The target is a GyrI-like domain-containing protein from Bacillaceae. Its binding site combines a strand with neighboring helices and loops, and the binder is a three-helix miniprotein of 68 residues.

Target sequence: MTRIIKPDIHVVGVEVKAPFTAVYMSDTIKPRLWEEISKRSHEIKHQRKQASFIGVALSKNRIYHYIAGIEVTKPVQIPERMVGITLPAREYASYTHEGGGTRENTDQTYFYVLDKLRSQGLDHDPDAYSMEVHADLRTNKFTVCIPLRDE

Starting binder: MTEKEVAREFFKELKRWAKSKGLDLDNASVEEVYEAGKPFLEERQKKYGPFDLPYKVLKEDIKFYLNN

This is the structural model for those sequences.
């Protein structure tokens, strides 16, 4: 686990917003969103060269919000039934998972990193999105980025 | 996905799980779904680590799903 400052990050993708218990359905929800992005990725304009696939997540005010998307240089010309989001430049705790697994591995990795932060007297920013970063969706290699609370 | 699509998937998975336990929820009341929902979510909680699942929150979410 390392601490890293990232610049503004723009993502265009497909979203879900649902009551907090939807987080327990992530093994059903996330694969459906990623399947749609895989079929519709050609519609997304301004993709970065060698763009990452980025899942962003926030649970706030009893609503689970998740976007499965692609990194873009600017979030404009958004396709029908997609959304754009800009994550502001800030510090993250970053951990790269390398190995086999299922979709729930990103959720397990998130909680592992969060637990490690709290054991060190740190915590996530509850008002900021976390990221799941995939260079290639076909592999089980991904990076979890947890937004750090300003101290 | 829309909130209605999420609700549909939630009840589909809950009904499937309940049927595997010998329970039929096709015409269940809010309370019957709530009582089945507790052990269902407890099994799924194993994937996401320890945290409290307050039953008040679960019942409110079930009411939302059944009304949408």
């Amino acid at each position: 686990m390392t601490r890293i400052i990232k610049p503004d990050i723009h993502v265009v993708g497909v979203e879900v917003k649902a009551p907090f218990t939807a987080v327990y359905m992530s093994d059903t929800i996330k694969p459906r969103l990623w399947e749609e992005i895989s079929k519709r990725s050609h519609e997304i304009k301004h993709q970065r060269k060698q763009a990452s696939f980025i899942g962003v997540a926030l649970s706030k005010n009893r609503i689970y919000h998740y976007i499965a998307g692609i990194e873009v240089t600017k979030p404009v010309q958004i396709p029908e039934r997609m959304v754009g989001i800009t994550l502001p430049a800030r510090e993250y705790a970053s951990y790269t998972h390398e190995g086999g697994g299922t979709r729930e591995n990103t959720d397990q990795t998130y909680f592992y990193v969060l637990d490690k932060l709290r054991s060190q007297g740190l915590d996530h920013d509850p008002d900021a999105y976390s990221m799941e970063v995939h260079a290639d969706l076909r592999t089980n290699k991904f990076t979890v980025c947890i937004p750090l609370r300003d101290e | 996905m829309t909130e209605k699509e999420v609700a549909r998937e939630f009840f589909k998975e809950l009904k499937r799980w309940a049927k595997s336990k010998g329970l039929d929820l096709d015409n269940a009341s809010v309370e019957e779904v709530y009582e089945a929902g507790k052990p269902f979510l407890e099994e799924r909680q194993k994937k996401y680590g320890p945290f409290d699942l307050p039953y008040k929150v679960l019942k409110e979410d079930i009411k939302f799903y059944l009304n949408n």

All structures and outcomes here are computed predictions of the interface, not measurements. Each variant mutates the binder and is compared with the baseline, the best design so far.

E3K with L41I is predicted to be harmless. Both mutations preserve the existing contacts: position 3, in helix 1, only grazes the target's Lys17 and Ala18, and isoleucine in helix 2 rests against the target's Tyr24 as leucine did. The baseline is unchanged.

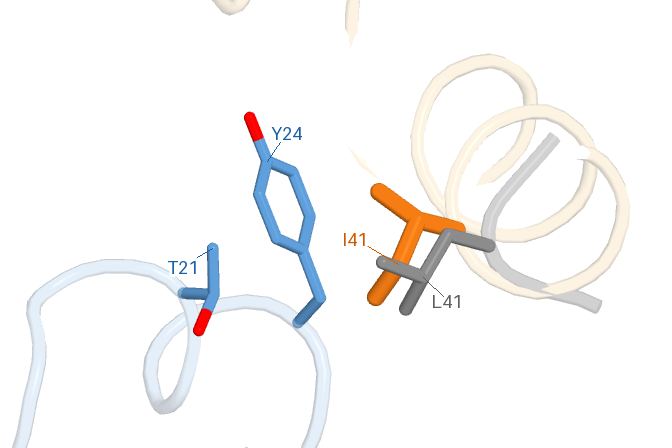
L41I near Thr21 and Tyr24, with the old side chain gray, the new one orange and target residues blue. Throughout, dashed lines are the polar contacts of just the one model drawn; some don't hold up in repeat predictions, and the text doesn't count them.

E9Y plus R44V underperforms in silico. In helix 1, Glu9 lies against the target's Thr28 and forms a salt bridge with Arg32. In helix 2, Arg44 packs against the target's Tyr24, hydrogen bonds to its backbone and pairs with Asp27. Neither replacement can form a salt bridge, but the variant has no reliable pose to show what matters.

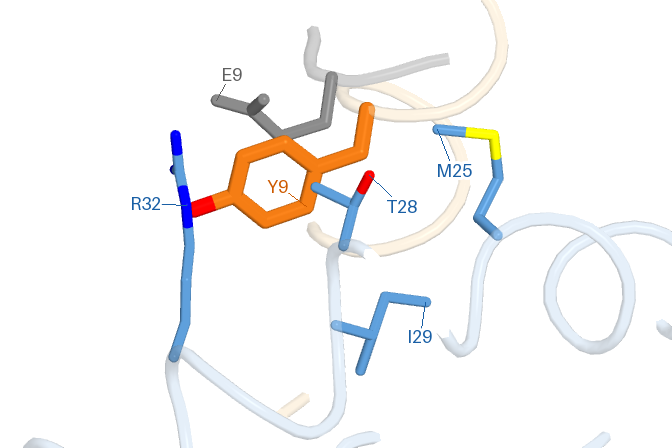
E9Y overlaid on the earlier design's pose, near Met25, Thr28, Ile29 and Arg32.

F10I and R44K are together predicted to destabilize the complex. Phe10, in helix 1, normally leans on the target's Met25. Isoleucine offers less surface, and lysine keeps arginine's charge without its branched hydrogen-bonding group. Either could matter, as the binder's placement becomes uncertain.

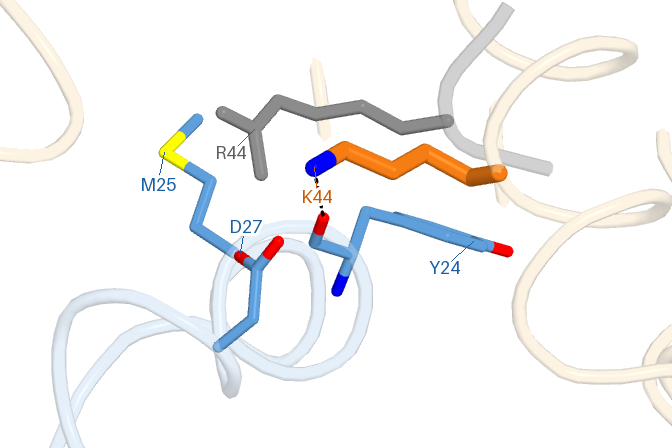
R44K beside the target's Tyr24, Met25 and Asp27.

Y48F with F64W performs about as well as the baseline in silico and is not kept. Phe48, in helix 2, retains tyrosine's contacts with the target's Tyr24 and Asp107 and adds Asp27, suggesting the hydroxyl is dispensable. In helix 3, Trp64 reaches the target's Ala18 as well as Pro19, while the binder's Val6 loses touch with Ile29.

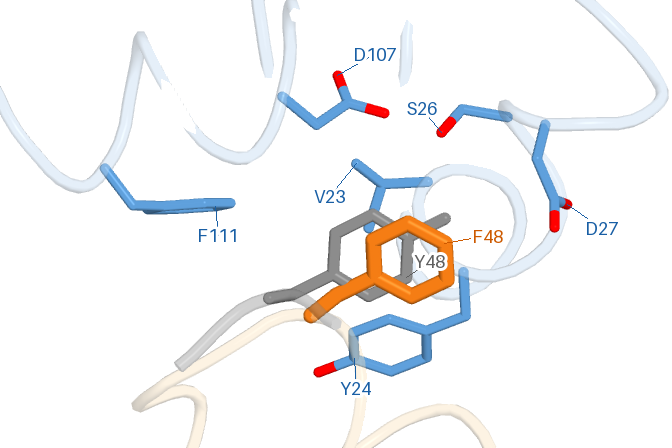
Y48F among target residues including Tyr24, Asp27 and Asp107.

The pair E9P and E13D is predicted to be harmful. No dependable pose emerges. Proline gives up the salt bridge to the target's Arg32 and probably distorts helix 1, while aspartate shortens a side chain that reached the target's Met25.

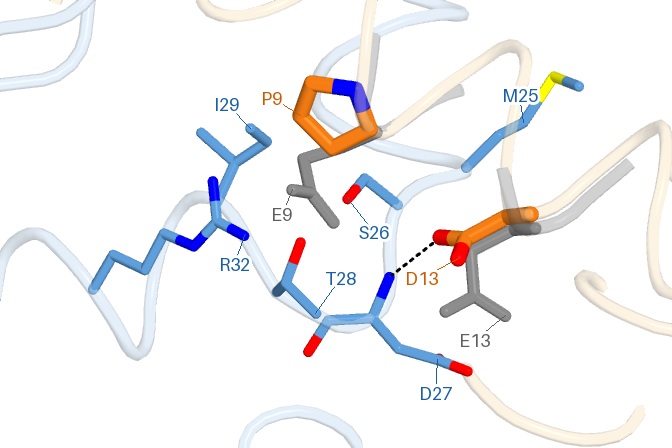
E9P and E13D near the target's Met25, Thr28 and Arg32.

E9I with V57Q outperforms the starting design in silico and becomes the baseline. Ile9 still lies against the target's Thr28 and Arg32, so the salt bridge appears expendable, perhaps because an aliphatic side chain suits their nonpolar portions. In helix 3, Gln57 keeps valine's contact with the target's Arg62 and adds a hydrogen bond. Either mutation could be responsible.

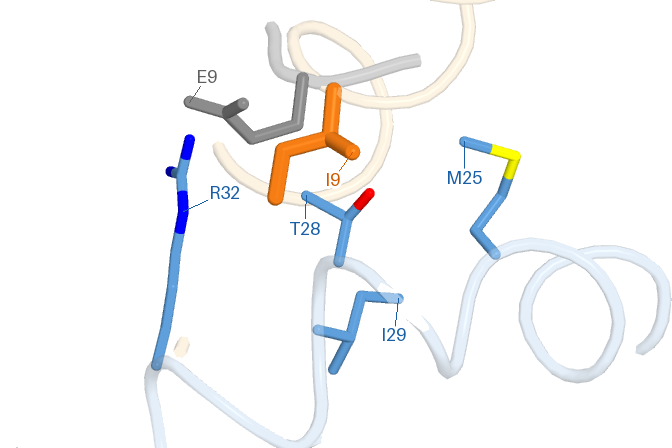
E9I beside the target's Thr28, Ile29 and Arg32.

V6K plus R44Y is predicted to destabilize the complex severely. The model cannot place this variant with confidence. Lysine puts a charge where Val6, in helix 1, met the target's nonpolar Ala18 and Ile29, and tyrosine cannot supply Arg44's salt bridge to Asp27. Both are plausible liabilities.

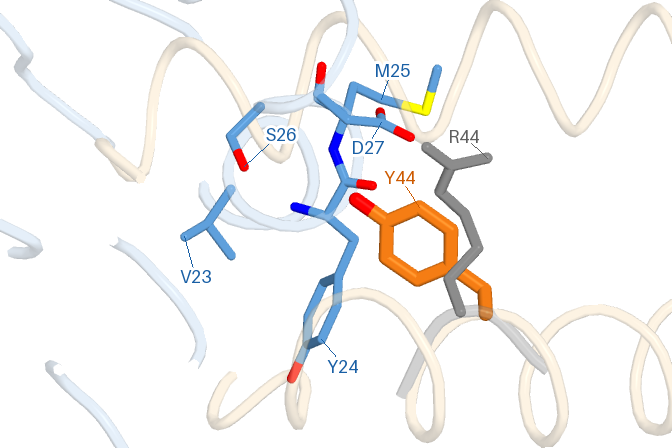
R44Y laid onto the earlier design's pose, near Tyr24, Met25 and Asp27.

Q45R and P50A are jointly predicted to be helpful, and both carry forward. Neither old residue has a consistent target contact in the baseline. Now Arg45, in helix 2, lies against the target's Tyr24, and Ala50, in the following loop, touches Tyr24 and Phe111. The binder's Phe51 also gains the target's Leu114 and Arg118, so removing proline may let the loop settle closer.

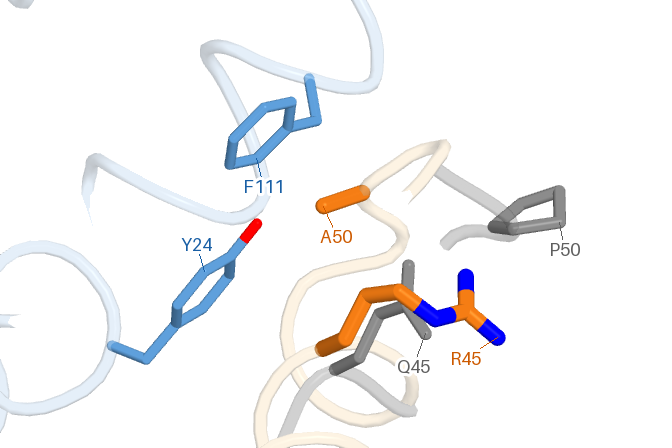
P50A and Q45R near Tyr24 and Phe111, with the old binder overlaid on the new pose.

M1K with K47L underperforms badly in silico. The binder's Met1 normally nestles among the target's Val16, Ile29, Arg32 and Leu33, with a backbone hydrogen bond to Glu15. That largely greasy patch probably suits lysine poorly. Leucine also removes the salt bridge from Lys47, in helix 2, to the target's Asp27. With no trustworthy pose, the cause stays open.

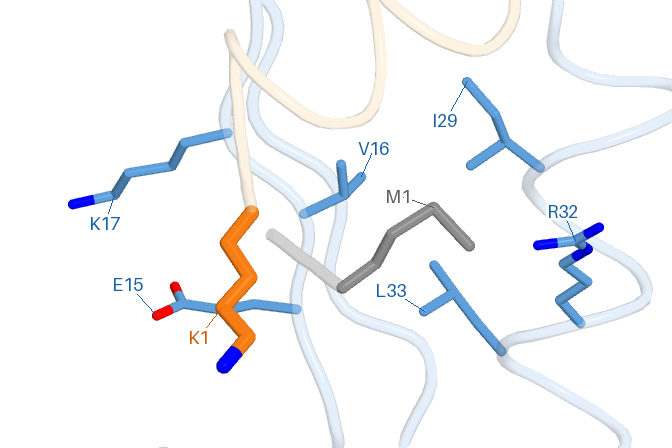
M1K superimposed on the earlier design's pose, near Val16, Ile29, Arg32 and Leu33.

F51E and D52P, both in the loop, are predicted to stabilize the complex greatly, giving a new baseline. Glu51 trades phenylalanine's packing against the target's Leu114, Asp115 and Arg118 for a salt bridge with Arg118. Pro52 loses aspartate's backbone hydrogen bond to the target's Tyr24 and makes no lasting contact, but may stiffen the loop. Nearby, the binder's Leu53 gains the target's Phe20. Charge pairing and loop shape could both contribute.

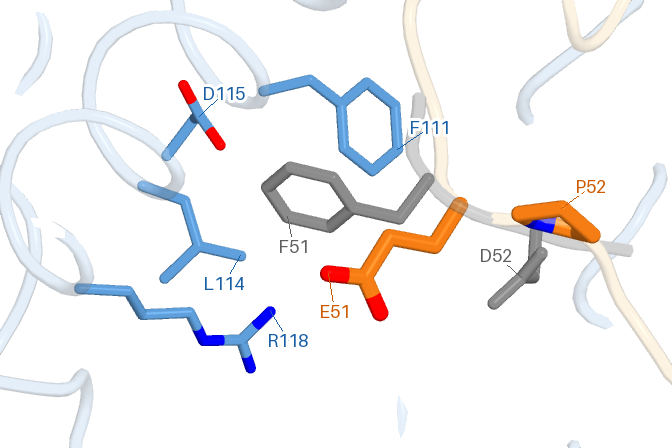
F51E and D52P near the target's Leu114, Asp115 and Arg118.

L41M plus L53E is predicted to be very harmful. Contacts alone do not explain this: Met41 adds the target's Tyr24 to its contact with Thr21, and Glu53 stays against Phe20 and Tyr24 while gaining a hydrogen bond to the latter. One possibility is the cost of shielding a carboxylate from water beside two aromatic rings.

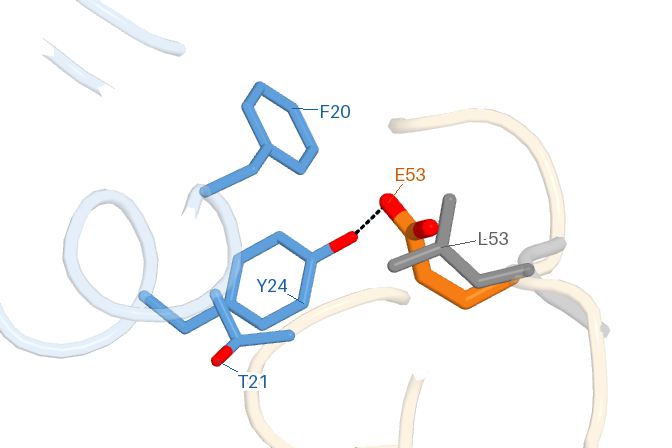
L53E beside the target's Phe20, Thr21 and Tyr24.

R44K with D61Q underperforms by a wide margin in silico. Lys44 still touches the target's Tyr24 but loses the hydrogen bond to its backbone and the salt bridge to Asp27. In helix 3, Asp61 bonded to both the side chain and backbone of the target's Thr21, whereas the longer glutamine bonds to Phe20's backbone instead. Both sites seem to depend on geometry that similar residues fail to reproduce.

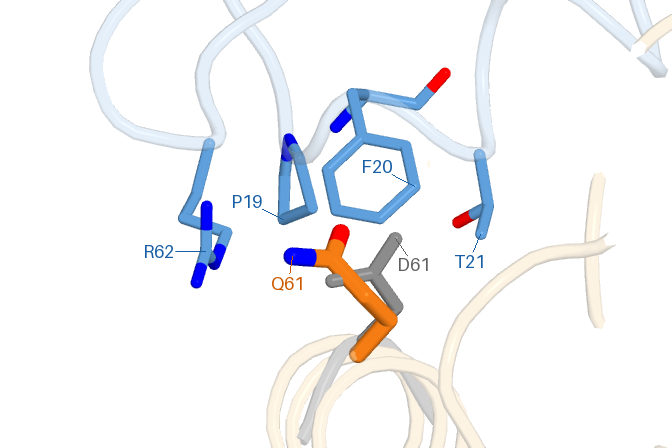
D61Q near the target's Pro19, Phe20 and Thr21.

For R44W with L53M, the prediction is strong destabilization. The binding mode is unresolved. Tryptophan cannot pair with the target's Asp27, and methionine may fit against Phe20 and Tyr24 less snugly than leucine. Every replacement of Arg44 so far accompanies a predicted loss, though always alongside another mutation.

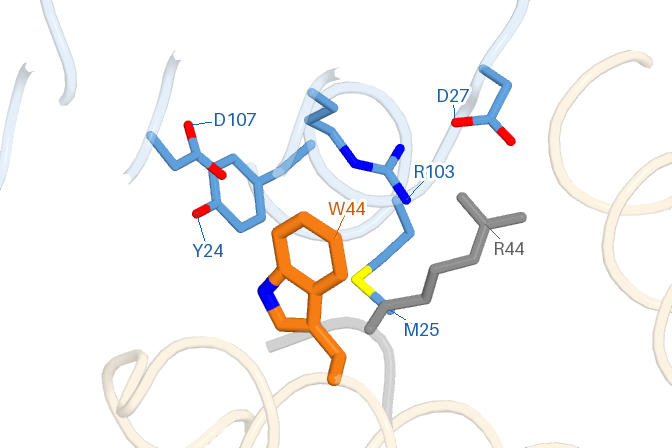
R44W near the target's Tyr24, Met25 and Asp27.

Y48L and K56E together outperform the baseline in silico and replace it. Leu48 keeps tyrosine's packing against the target's Tyr24, Asp107, Gln108 and Phe111 while giving up hydrogen bonds to Ser26 and Asp27, suggesting that nonpolar fit matters more here. The binder's Leu41 also regains Tyr24, although Ala50 loses it. Position 56, in helix 3, has no persistent target contact either way, but its charge reversal could still contribute.

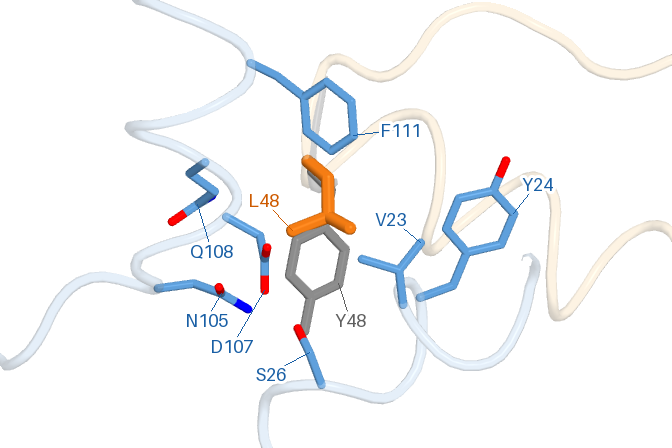
Y48L among the target's Tyr24, Asp107, Gln108 and Phe111.

L53A with P54D is predicted to destabilize the complex. Ala53 keeps the target's Phe20 but no longer reaches Tyr24, which likely leaves a gap. Neither residue at loop position 54 holds a target contact, though losing proline may loosen the loop. The binder's Glu13 also loses a hydrogen bond to the target's Thr28.

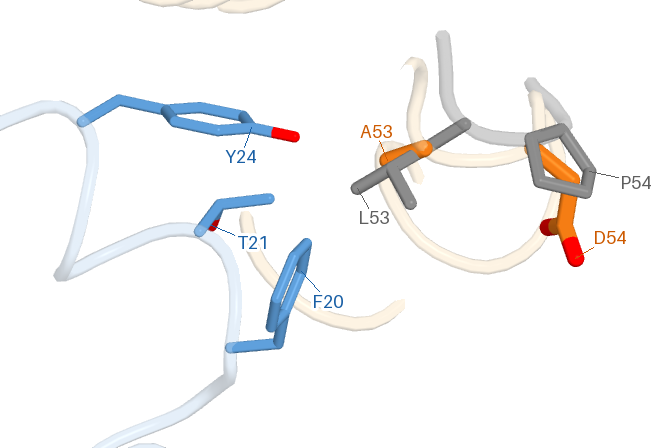
L53A beside the target's Phe20, Thr21 and Tyr24.

F10L plus L48F is predicted to do substantial harm. The contacts offer little explanation, since Leu10 still meets the target's Met25, and Phe48 keeps leucine's partners and adds Asn105. However, the binder's Ile9 loses Met25 and Glu13 loses its bond to Thr28, hinting that helix 1 shifts. Phenylalanine at 48 was tolerated earlier, so suspicion leans toward F10L, without proof.

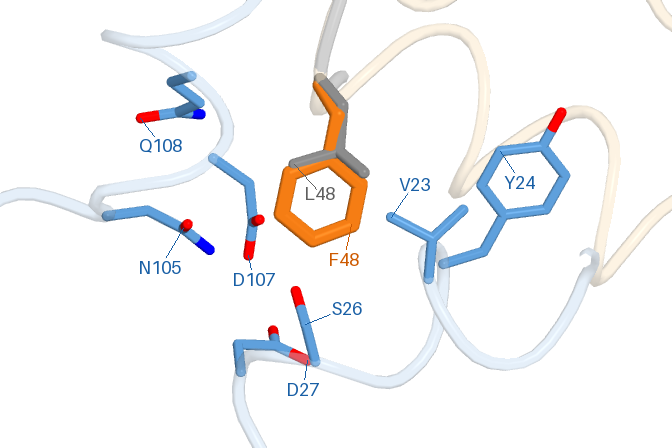
L48F among target residues including Tyr24, Asn105, Asp107 and Gln108.

The best design overall carries E9I, Q45R, Y48L, P50A, F51E, D52P, K56E and V57Q. It far outperforms the starting binder in silico, and its interface is predicted with confidence.

Final binder: MTEKEVARIFFKELKRWAKSKGLDLDNASVEEVYEAGKPFLEERRKKLGAEPLPYEQLKEDIKFYLNN

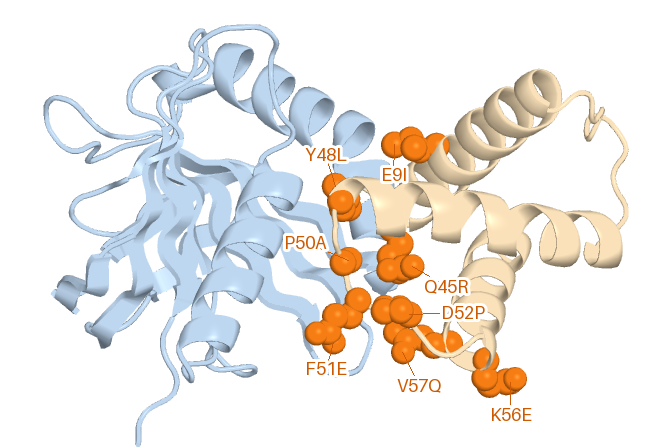
The final complex, with the target pale blue, the binder pale orange and side chains that differ from the start as orange spheres.

For this target, the predictions favor surrounding its Tyr24 with the binder's Leu41, Arg44, Arg45, Leu48 and Leu53. They also favor nonpolar side chains along the start of the binder: Met1 against the target's Val16, Ile29 and Leu33, Val6 against Ala18, and Ile9 and Phe10 against Met25. At the other end, the binder's aromatic Phe64 and Tyr65 cover the target's Pro19.

The preferred polar pairings, binder first, are Arg44 with Asp27 and the Tyr24 backbone, Asp61 with Thr21, and Glu51 with Arg118, the last in a loop carrying Ala50 and Pro52. Because mutations came in pairs, individual preferences remain inferences. The predictions argue against replacing Arg44 or Asp61 even conservatively, shrinking Phe10 or Leu53, putting proline within helix 1, and placing charges at positions 1, 6 or 53.